The target was small ribosomal subunit protein uS15.

Target sequence: MAISQERKNEIIKEYARHEGDTGSPEVQIAVLTEDINQLNEHARTHKKDHHSYRGLMKKIGHRRNLLAYLRKTDIQRYRELIQRLGLRR

Starting binder sequence: SEEEDERQDKDTKDALEDFVKDIDEIEEEYGGGDPEEFRRQLLKAFRKYFRRAMRIKRKYPKYSEGHVEGKEYAHVLRKAIKHHSQ

The predicted pose of the binder on its target:
Amino acid sequence: MAISQERKNEIIKEYARHEGDTGSPEVQIAVLTEDINQLNEHARTHKKDHHSYRGLMKKIGHRRNLLAYLRKTDIQRYRELIQRLGLRR
Amino acid sequence: SEEEDERQDKDTKDALEDFVKDIDEIEEEYGGGDPEEFRRQLLKAFRKYFRRAMRIKRKYPKYSEGHVEGKEYAHVLRKAIKHHSQ
Repeated sequence: MAISQERKNEIIKEYARHEGDTGSPEVQIAVLTEDINQLNEHARTHKKDHHSYRGLMKKIGHRRNLLAYLRKTDIQRYRELIQRLGLRR
Repeated sequence: SEEEDERQDKDTKDALEDFVKDIDEIEEEYGGGDPEEFRRQLLKAFRKYFRRAMRIKRKYPKYSEGHVEGKEYAHVLRKAIKHHSQ
């Protein structure tokens, strides 16, 4: 269920804005997106695990807050990120 | 407008915080008892917050219509309702 540290490190490296960046909105949103994907898969196979739905809601909310922050502070970074992650329809 | 975006973000955040609190309270009060009553209480909360998510969506249609995960919140709740209803 939880994202592995090795997968998390790969995402951090891919989305870091500079060497050593582990906490920018882009990195946090990308890690959350992978977490959400894995929780969705877990919920698909464990359909009555209410902890899964609670956790999903929390992570979606957290990512939404970060996306709103990025949109407000830097619309170009926001647009690039949502396209890169496939979050805009 | 920027003011409408901020209000939608606040309404969405408030709904999530209330949902998490309600689920935690249900688990504390009903989690050690009758499994069917626990499931009914979970269903009640999921339906409550699905309706609240739909009210937010109707209030802010430009922001929520597929531009930035506007419907992902409601989709999770809809799946929870489906799976807990049997």

All structures and effects described here were computed, and none was measured in an experiment.

## Variant 1: Asp24Glu

Asp24Glu, in the binder's first helix, was predicted to be strongly deleterious, so the starting design remained the parent sequence. Asp24 had formed a salt bridge with target Arg54, whereas the variant could not be placed reliably on the target. Glutamate keeps the charge but adds a methylene, which suggests that side-chain length mattered here.

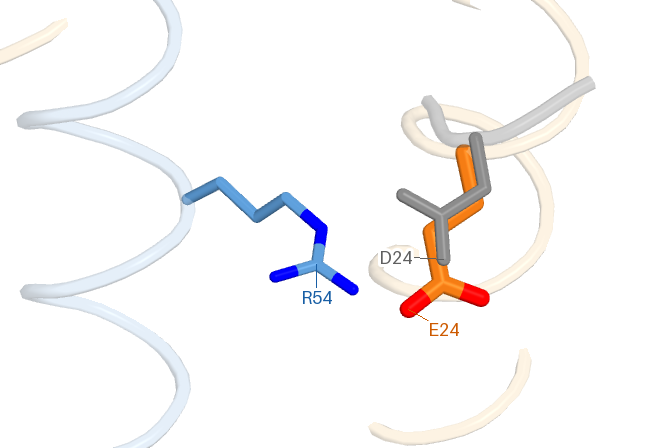
Asp24Glu beside target Arg54, with the variant overlaid on the parent's pose, the old side chain in gray, the new one in orange and target residues in blue. Throughout, dashed lines are the polar contacts of just the one model drawn; the discussion ignores those that don't recur across predictions.

## Variant 2: Lys79Met

Lys79Met, in helix 3, ranked worse than the parent sequence and was dropped. Lysine had only grazed target Tyr53, while methionine lay against Ala43, Tyr53 and Leu56. The binder shifted and gained contacts elsewhere, but its Leu16 lost target Met57 and Lys58, and its Val20 also lost Lys58. The lost helix 1 packing may have outweighed the gains.

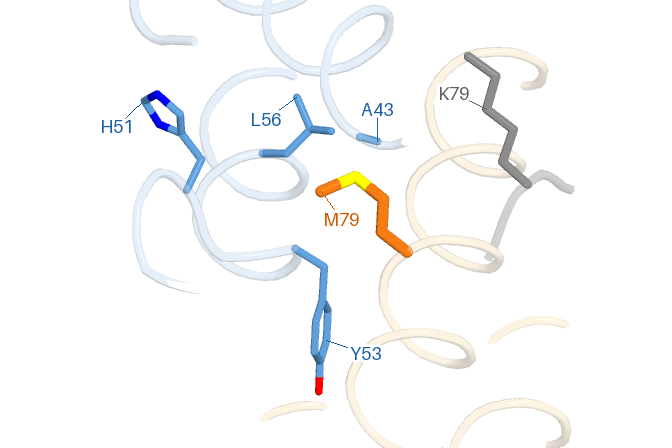
Lys79Met with target Ala43, His51, Tyr53 and Leu56, the old binder overlaid on the new pose.

## Variant 3: Glu2Gly and Glu72Tyr

With Glu2Gly and Glu72Tyr, the design was predicted to bind far worse. Binder Glu2, in helix 1, had no lasting target contact, but Glu72, in helix 3, had rested on target Ile60 and paired with Arg63. No dependable pose emerged. Losing that charge pair is the likelier cause, although the edits were not separated.

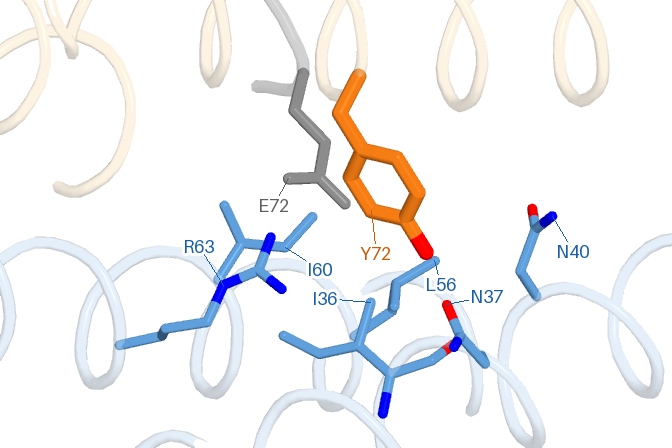
Glu72Tyr with target residues including Leu56, Ile60 and Arg63.

## Variant 4: Leu16Trp

The helix 1 edit Leu16Trp ranked far worse. Leucine had fitted against target Met57, Lys58 and Gly61, and with tryptophan the binding mode became uncertain. A glycine lets a neighbouring helix approach closely, so there may have been too little room for an indole ring.

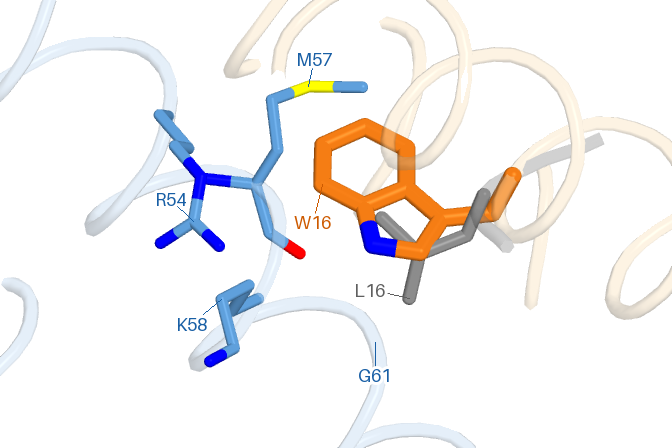
Leu16Trp overlaid on the parent's pose, with target Arg54, Met57, Lys58 and Gly61.

## Variant 5: Asp9Ser and Ala80Tyr

Asp9Ser and Ala80Tyr together were predicted to be highly deleterious. In the parent sequence, Asp9 of helix 1 formed a salt bridge with target Arg71, and Ala80 of helix 3 sat against target Tyr53. The variant had no well-defined placement, which could reflect the missing charge, crowding by the new ring, or both.

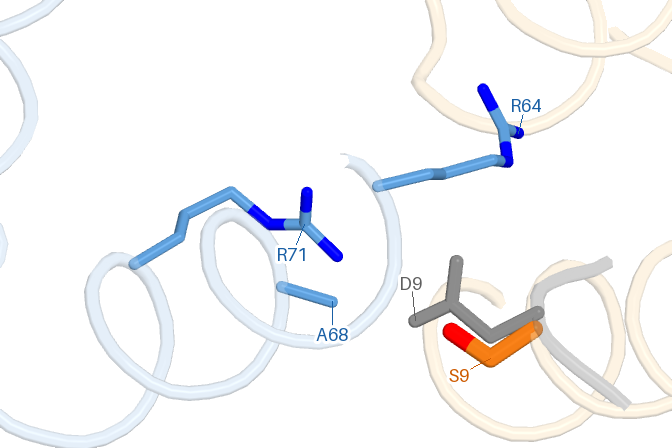
Asp9Ser overlaid on the parent's pose, with target Arg64, Ala68 and Arg71.

## Variant 6: Asp9Asn

On its own, Asp9Asn ranked far worse than the parent sequence. Asparagine is about the size of aspartate but cannot form its salt bridge to target Arg71, and the complex was no longer modelled with confidence. The negative charge therefore seemed important, at least in this background.

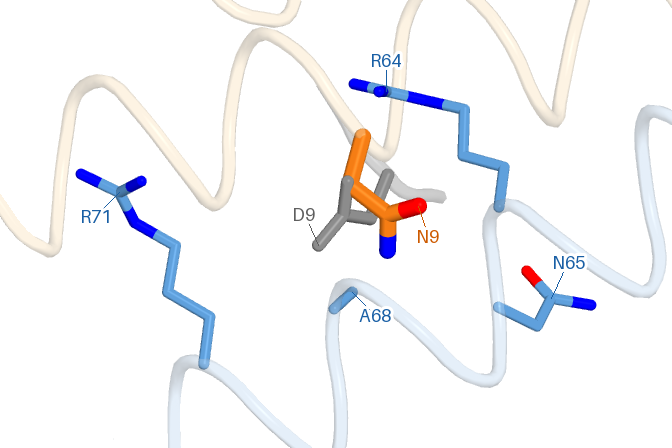
Asp9Asn with target Arg64, Asn65, Ala68 and Arg71.

## Variant 7: Glu27Phe

Much worse binding was predicted for Glu27Phe, in helix 1. The glutamate had only brushed target His50 and His51, so its contacts do little to explain why the variant lacked a reliable pose. A large nonpolar ring may be a poor match for this polar patch.

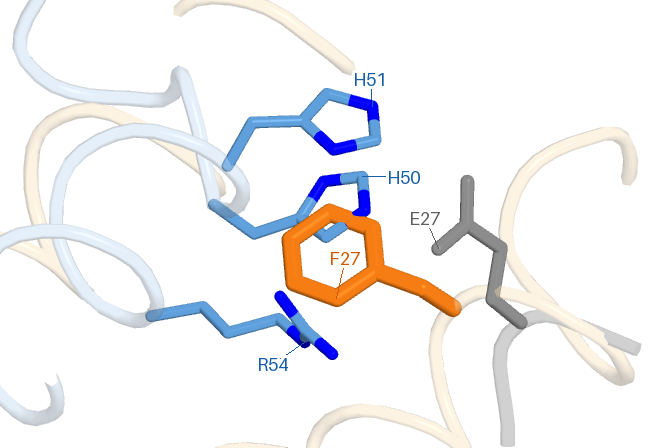
Glu27Phe overlaid on the parent's pose, with target His50, His51 and Arg54.

## Variant 8: Tyr63Trp and Ala80Val

The pair Tyr63Trp and Ala80Val ranked far worse. Binder Tyr63, in a loop, had made no persistent contact, while Ala80 had lain against target Tyr53. The variant's position was unresolved. Even valine may be too bulky at position 80, though an effect of the loop edit cannot be excluded.

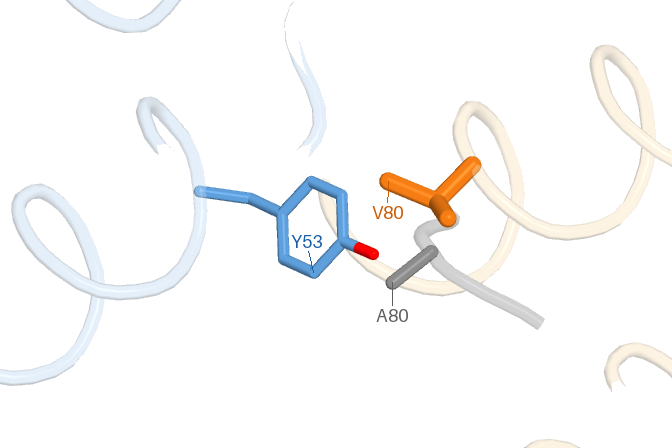
Ala80Val beside target Tyr53.

## Variant 9: Glu72Phe and His83Gln

Glu72Phe and His83Gln, both in helix 3, were predicted to be strongly deleterious. The first removed the acid that paired with target Arg63. The second replaced a ring that touched target Lys47 and hydrogen-bonded to Tyr53. With two polar contacts altered and no trustworthy pose, neither edit could be singled out.

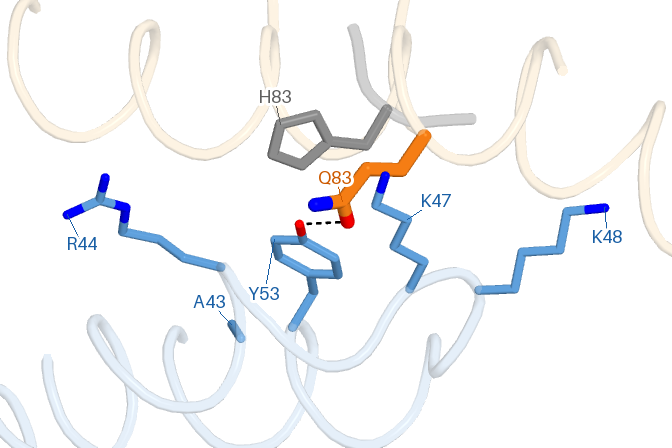
His83Gln with target Ala43, Arg44, Lys47, Lys48 and Tyr53.

## Variant 10: Leu16Tyr and Glu27Asp

A variant carrying Leu16Tyr and Glu27Asp in helix 1 was predicted to bind far worse. It put an aromatic ring where leucine had met target Met57, Lys58 and Gly61, and shortened the acid near target His50 and His51. No clear binding mode resulted. Crowding at position 16 would agree with Leu16Trp, but Glu27Asp may also have contributed.

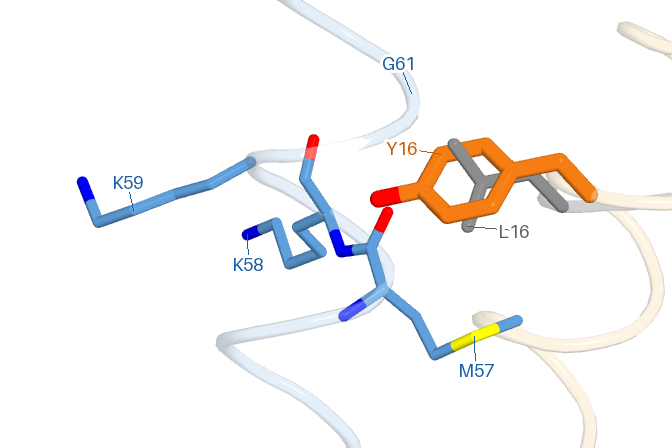
Leu16Tyr overlaid on the parent's pose, with target Met57, Lys58, Lys59 and Gly61.

## Variant 11: Gly70Leu and Val76Pro

Combining Gly70Leu with Val76Pro in helix 3 gave a far worse ranking. Binder Gly70 had no stable target contact, whereas Val76 had nestled among target Tyr53, Leu56 and Met57. Proline lacks the backbone NH needed for helical hydrogen bonding and may have distorted this central segment, although the pair gave no reliable structure to confirm it.

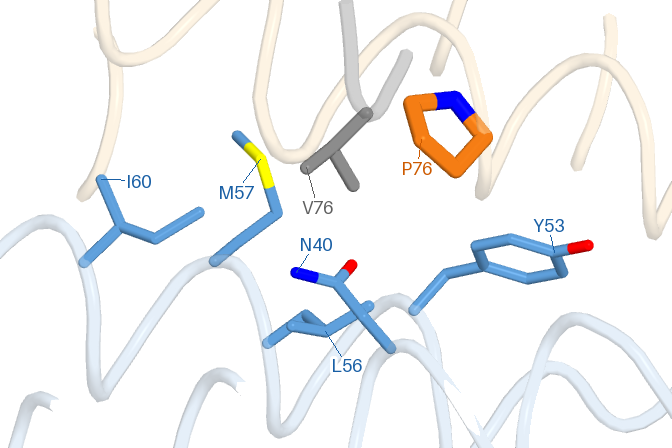
Val76Pro overlaid on the parent's pose, with target residues including Tyr53, Leu56 and Met57.

## Variant 12: Glu69Val and Lys79Leu

Glu69Val and Lys79Leu, both in helix 3, were predicted to be strongly beneficial, and the variant became the parent sequence. Glu69 had only skimmed target Ile60 and Arg64, while valine settled against Arg64. Leu79 made glancing contact with target Asn40 and Tyr53, little more than lysine had. The binder's Asp9 lost its salt bridge to target Arg71, and its Gln86 lost contact with target Lys48.

Nonpolar side chains may suit these interface margins better than charged ones, which are costly to shield from water. Still, the contacts hardly explain so large a gain, and neither edit was tested alone.

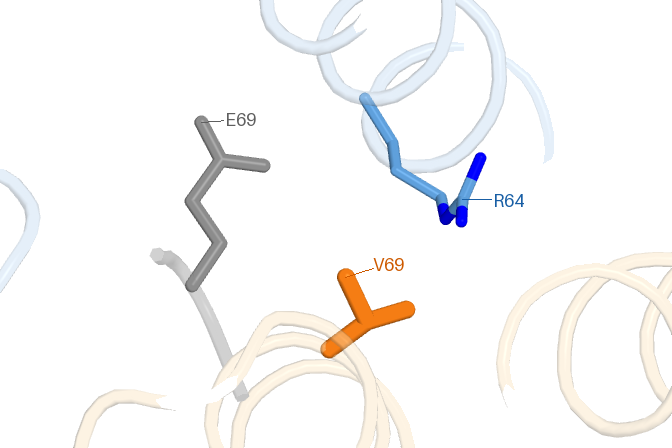
Glu69Val beside target Arg64, the old binder overlaid on the new pose.

## Variant 13: Asp24Glu

Applied to the new parent sequence, Asp24Glu again ranked far worse. Aspartate had still been paired with target Arg54, and the longer acid again left the pose in doubt. The same result in two backgrounds supports a geometric requirement at this salt bridge.

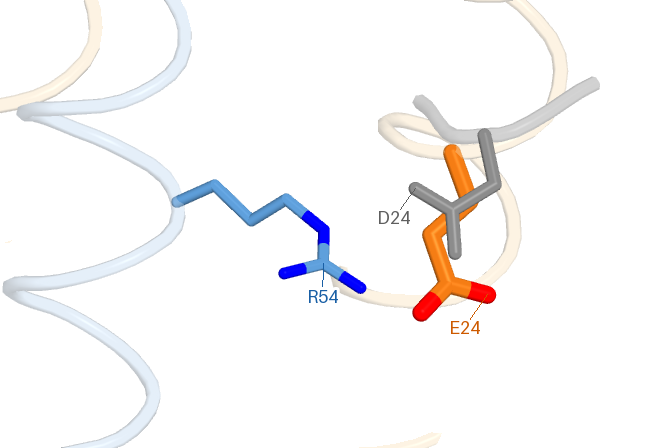
Asp24Glu overlaid on the parent's pose, beside target Arg54.

## Variant 14: Leu16Trp and His84Trp

Predicted binding was far worse with Leu16Trp and His84Trp. Binder Leu16 had contacted target Met57 and Lys58, and His84, in helix 3, had leaned on target Lys48 and Tyr53. The variant could not be positioned with confidence. Since Leu16Trp alone had done the same earlier, this says little about tryptophan at position 84.

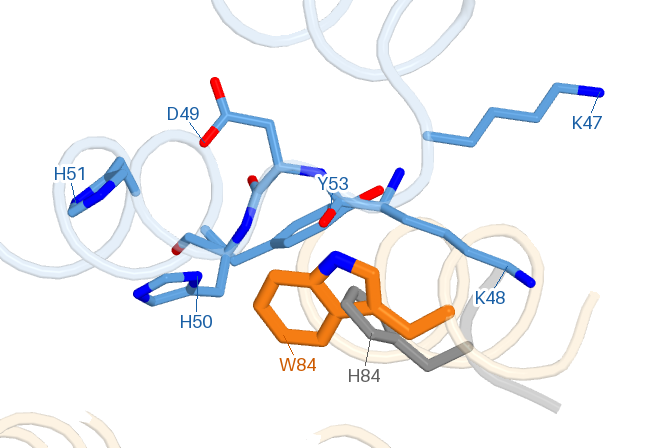
His84Trp overlaid on the parent's pose, with target residues including Lys48, His50 and Tyr53.

## Variant 15: Glu27Lys and Ala80Gly

Glu27Lys with Ala80Gly ranked far worse than the parent sequence. Binder position 27 exchanged a hydrogen bond to target His50 for one to His51, and Gly80 kept little of alanine's contact with target Tyr53. Binder Phe46 reached that tyrosine, while His84 lost target Lys48. Either edit could be responsible: lysine adds positive charge near a basic surface, and glycine removes a packing methyl group and tends to destabilize helices.

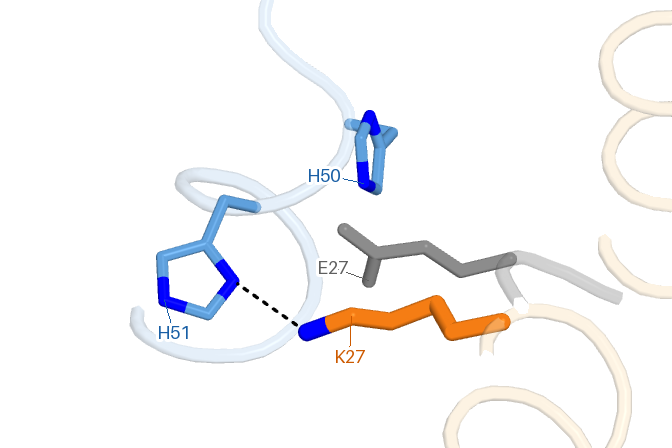
Glu27Lys with target His50 and His51.

## Variant 16: Ala15Leu

Ala15Leu, in helix 1, was predicted to be beneficial and was carried forward. Alanine had made no consistent target contact, and leucine just reached target Met57. Further along the helix, binder Asp5 gained a salt bridge to target Arg71, and Asp9 gained bridges to target Arg71 and Lys72. The benefit may thus have been indirect, through a better seating of helix 1.

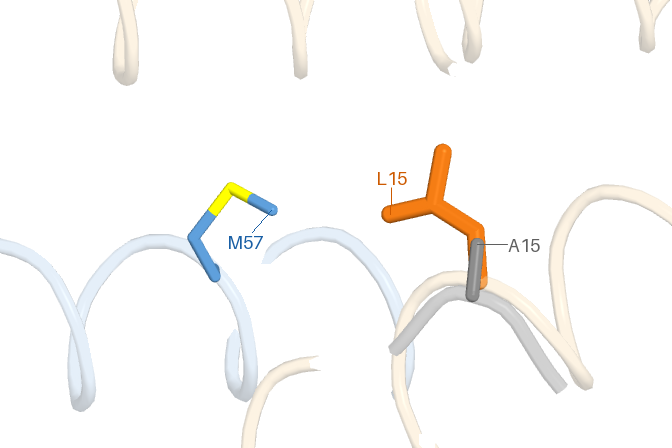
Ala15Leu beside target Met57.

## Variant 17: His75Lys and His84Tyr

With His75Lys and His84Tyr in helix 3, the design was predicted to bind better, and both edits entered the parent sequence. His75 had lightly touched target Asn40, whereas lysine had no regular partner. Tyr84 kept histidine's packing against target Lys48 and Tyr53, gave up that against His50, and hydrogen-bonded to the backbone of Lys48 and His50.

Binder Phe46 and Leu79 also closed on target Tyr53, and Gln86 gained a backbone hydrogen bond with target Lys48. Binder Asp9 lost its bridges to target Arg71 and Lys72, and Glu65 its packing against target Tyr78. The tyrosine's hydrogen bonds are a plausible source of the gain, but that edit was not isolated.

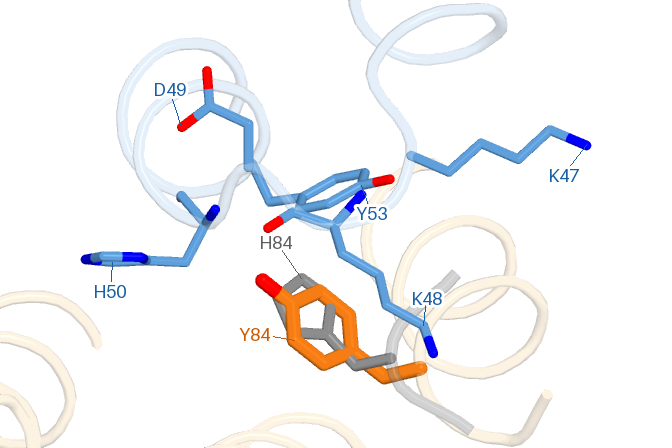
His84Tyr with target Lys47, Lys48, Asp49, His50 and Tyr53.

## Variant 18: Val20Trp and Leu79Tyr

Val20Trp in helix 1 and Leu79Tyr in helix 3 together ranked worse and were not kept. Trp20 retained valine's contact with target Lys58 and added packing and a backbone hydrogen bond with Arg54, which binder Phe19, Ile23 and Glu27 also engaged. Tyr79 lay against target Ala43 and Arg44 instead of Tyr53. Target Tyr53 also lost binder Phe46 and its hydrogen bond with His83, and binder Tyr84 lost its bond to the target's Lys48 backbone. These losses apparently cost more than the new contacts supplied.

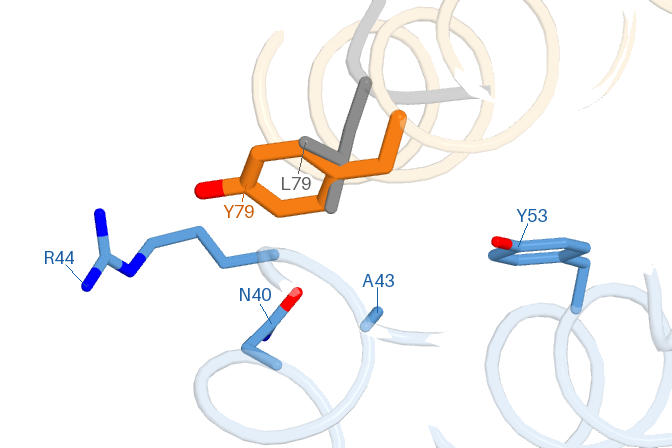
Leu79Tyr with target Asn40, Ala43, Arg44 and Tyr53.

## Variant 19: Lys13Glu

The helix 1 edit Lys13Glu was predicted to be about neutral, and the parent sequence was retained. Lysine had made marginal contact with target Arg64 and Asn65, and glutamate formed a salt bridge with Arg64. The new pair may have only repaid the cost of displacing water from the charges.

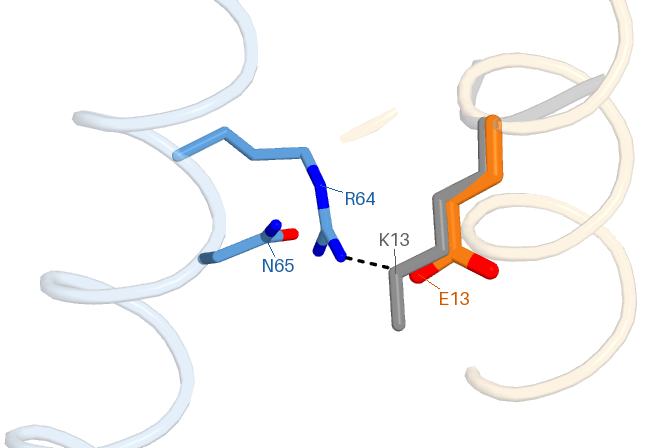
Lys13Glu with target Arg64 and Asn65.

## Final design and target preferences

The best design was variant 17, which carried Ala15Leu, Glu69Val, His75Lys, Lys79Leu and His84Tyr. It ranked far better than the start, and its interface was predicted with confidence.

Final binder sequence: SEEEDERQDKDTKDLLEDFVKDIDEIEEEYGGGDPEEFRRQLLKAFRKYFRRAMRIKRKYPKYSEGHVVGKEYAKVLRLAIKHYSQ

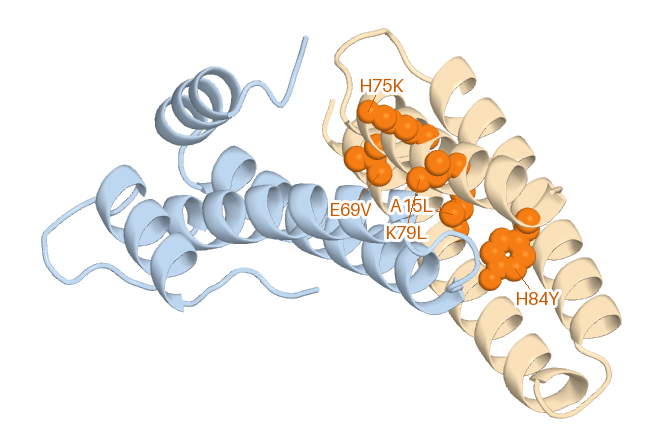
The final complex, with the target in pale blue, the binder in pale orange and side chains that differ from the start as orange spheres.

The predictions favored a closely fitted nonpolar core over target Tyr53, Leu56, Met57 and Lys58. The binder supplied it through aliphatic Leu16, Val20, Val76, Leu77 and Ala80, with aromatic Phe19, Phe46 and Tyr73. At the margins, they favored Leu15 and the combination of Val69 with Leu79.

Around that core, the favored design met the target's arginines with acids: Asp24 with Arg54, Glu72 with Arg63, Asp9 with Arg64 and Asp5 with Arg71. Near the target's Lys47 to His50 stretch, it used rings able to both pack and hydrogen-bond, His83 and Tyr84, while binder Glu27, Phe38 and Leu42 contacted target His50.

Single edits argued against lengthening binder Asp24, neutralizing Asp9, or placing tryptophan at 16, phenylalanine at 27 or methionine at 79. Paired edits argued, less certainly, against aromatics at 72, proline at 76 and replacing the small alanine at 80. Added contacts were not enough in themselves, and the predictions favored designs that also preserved the packing around target Tyr53 and Met57.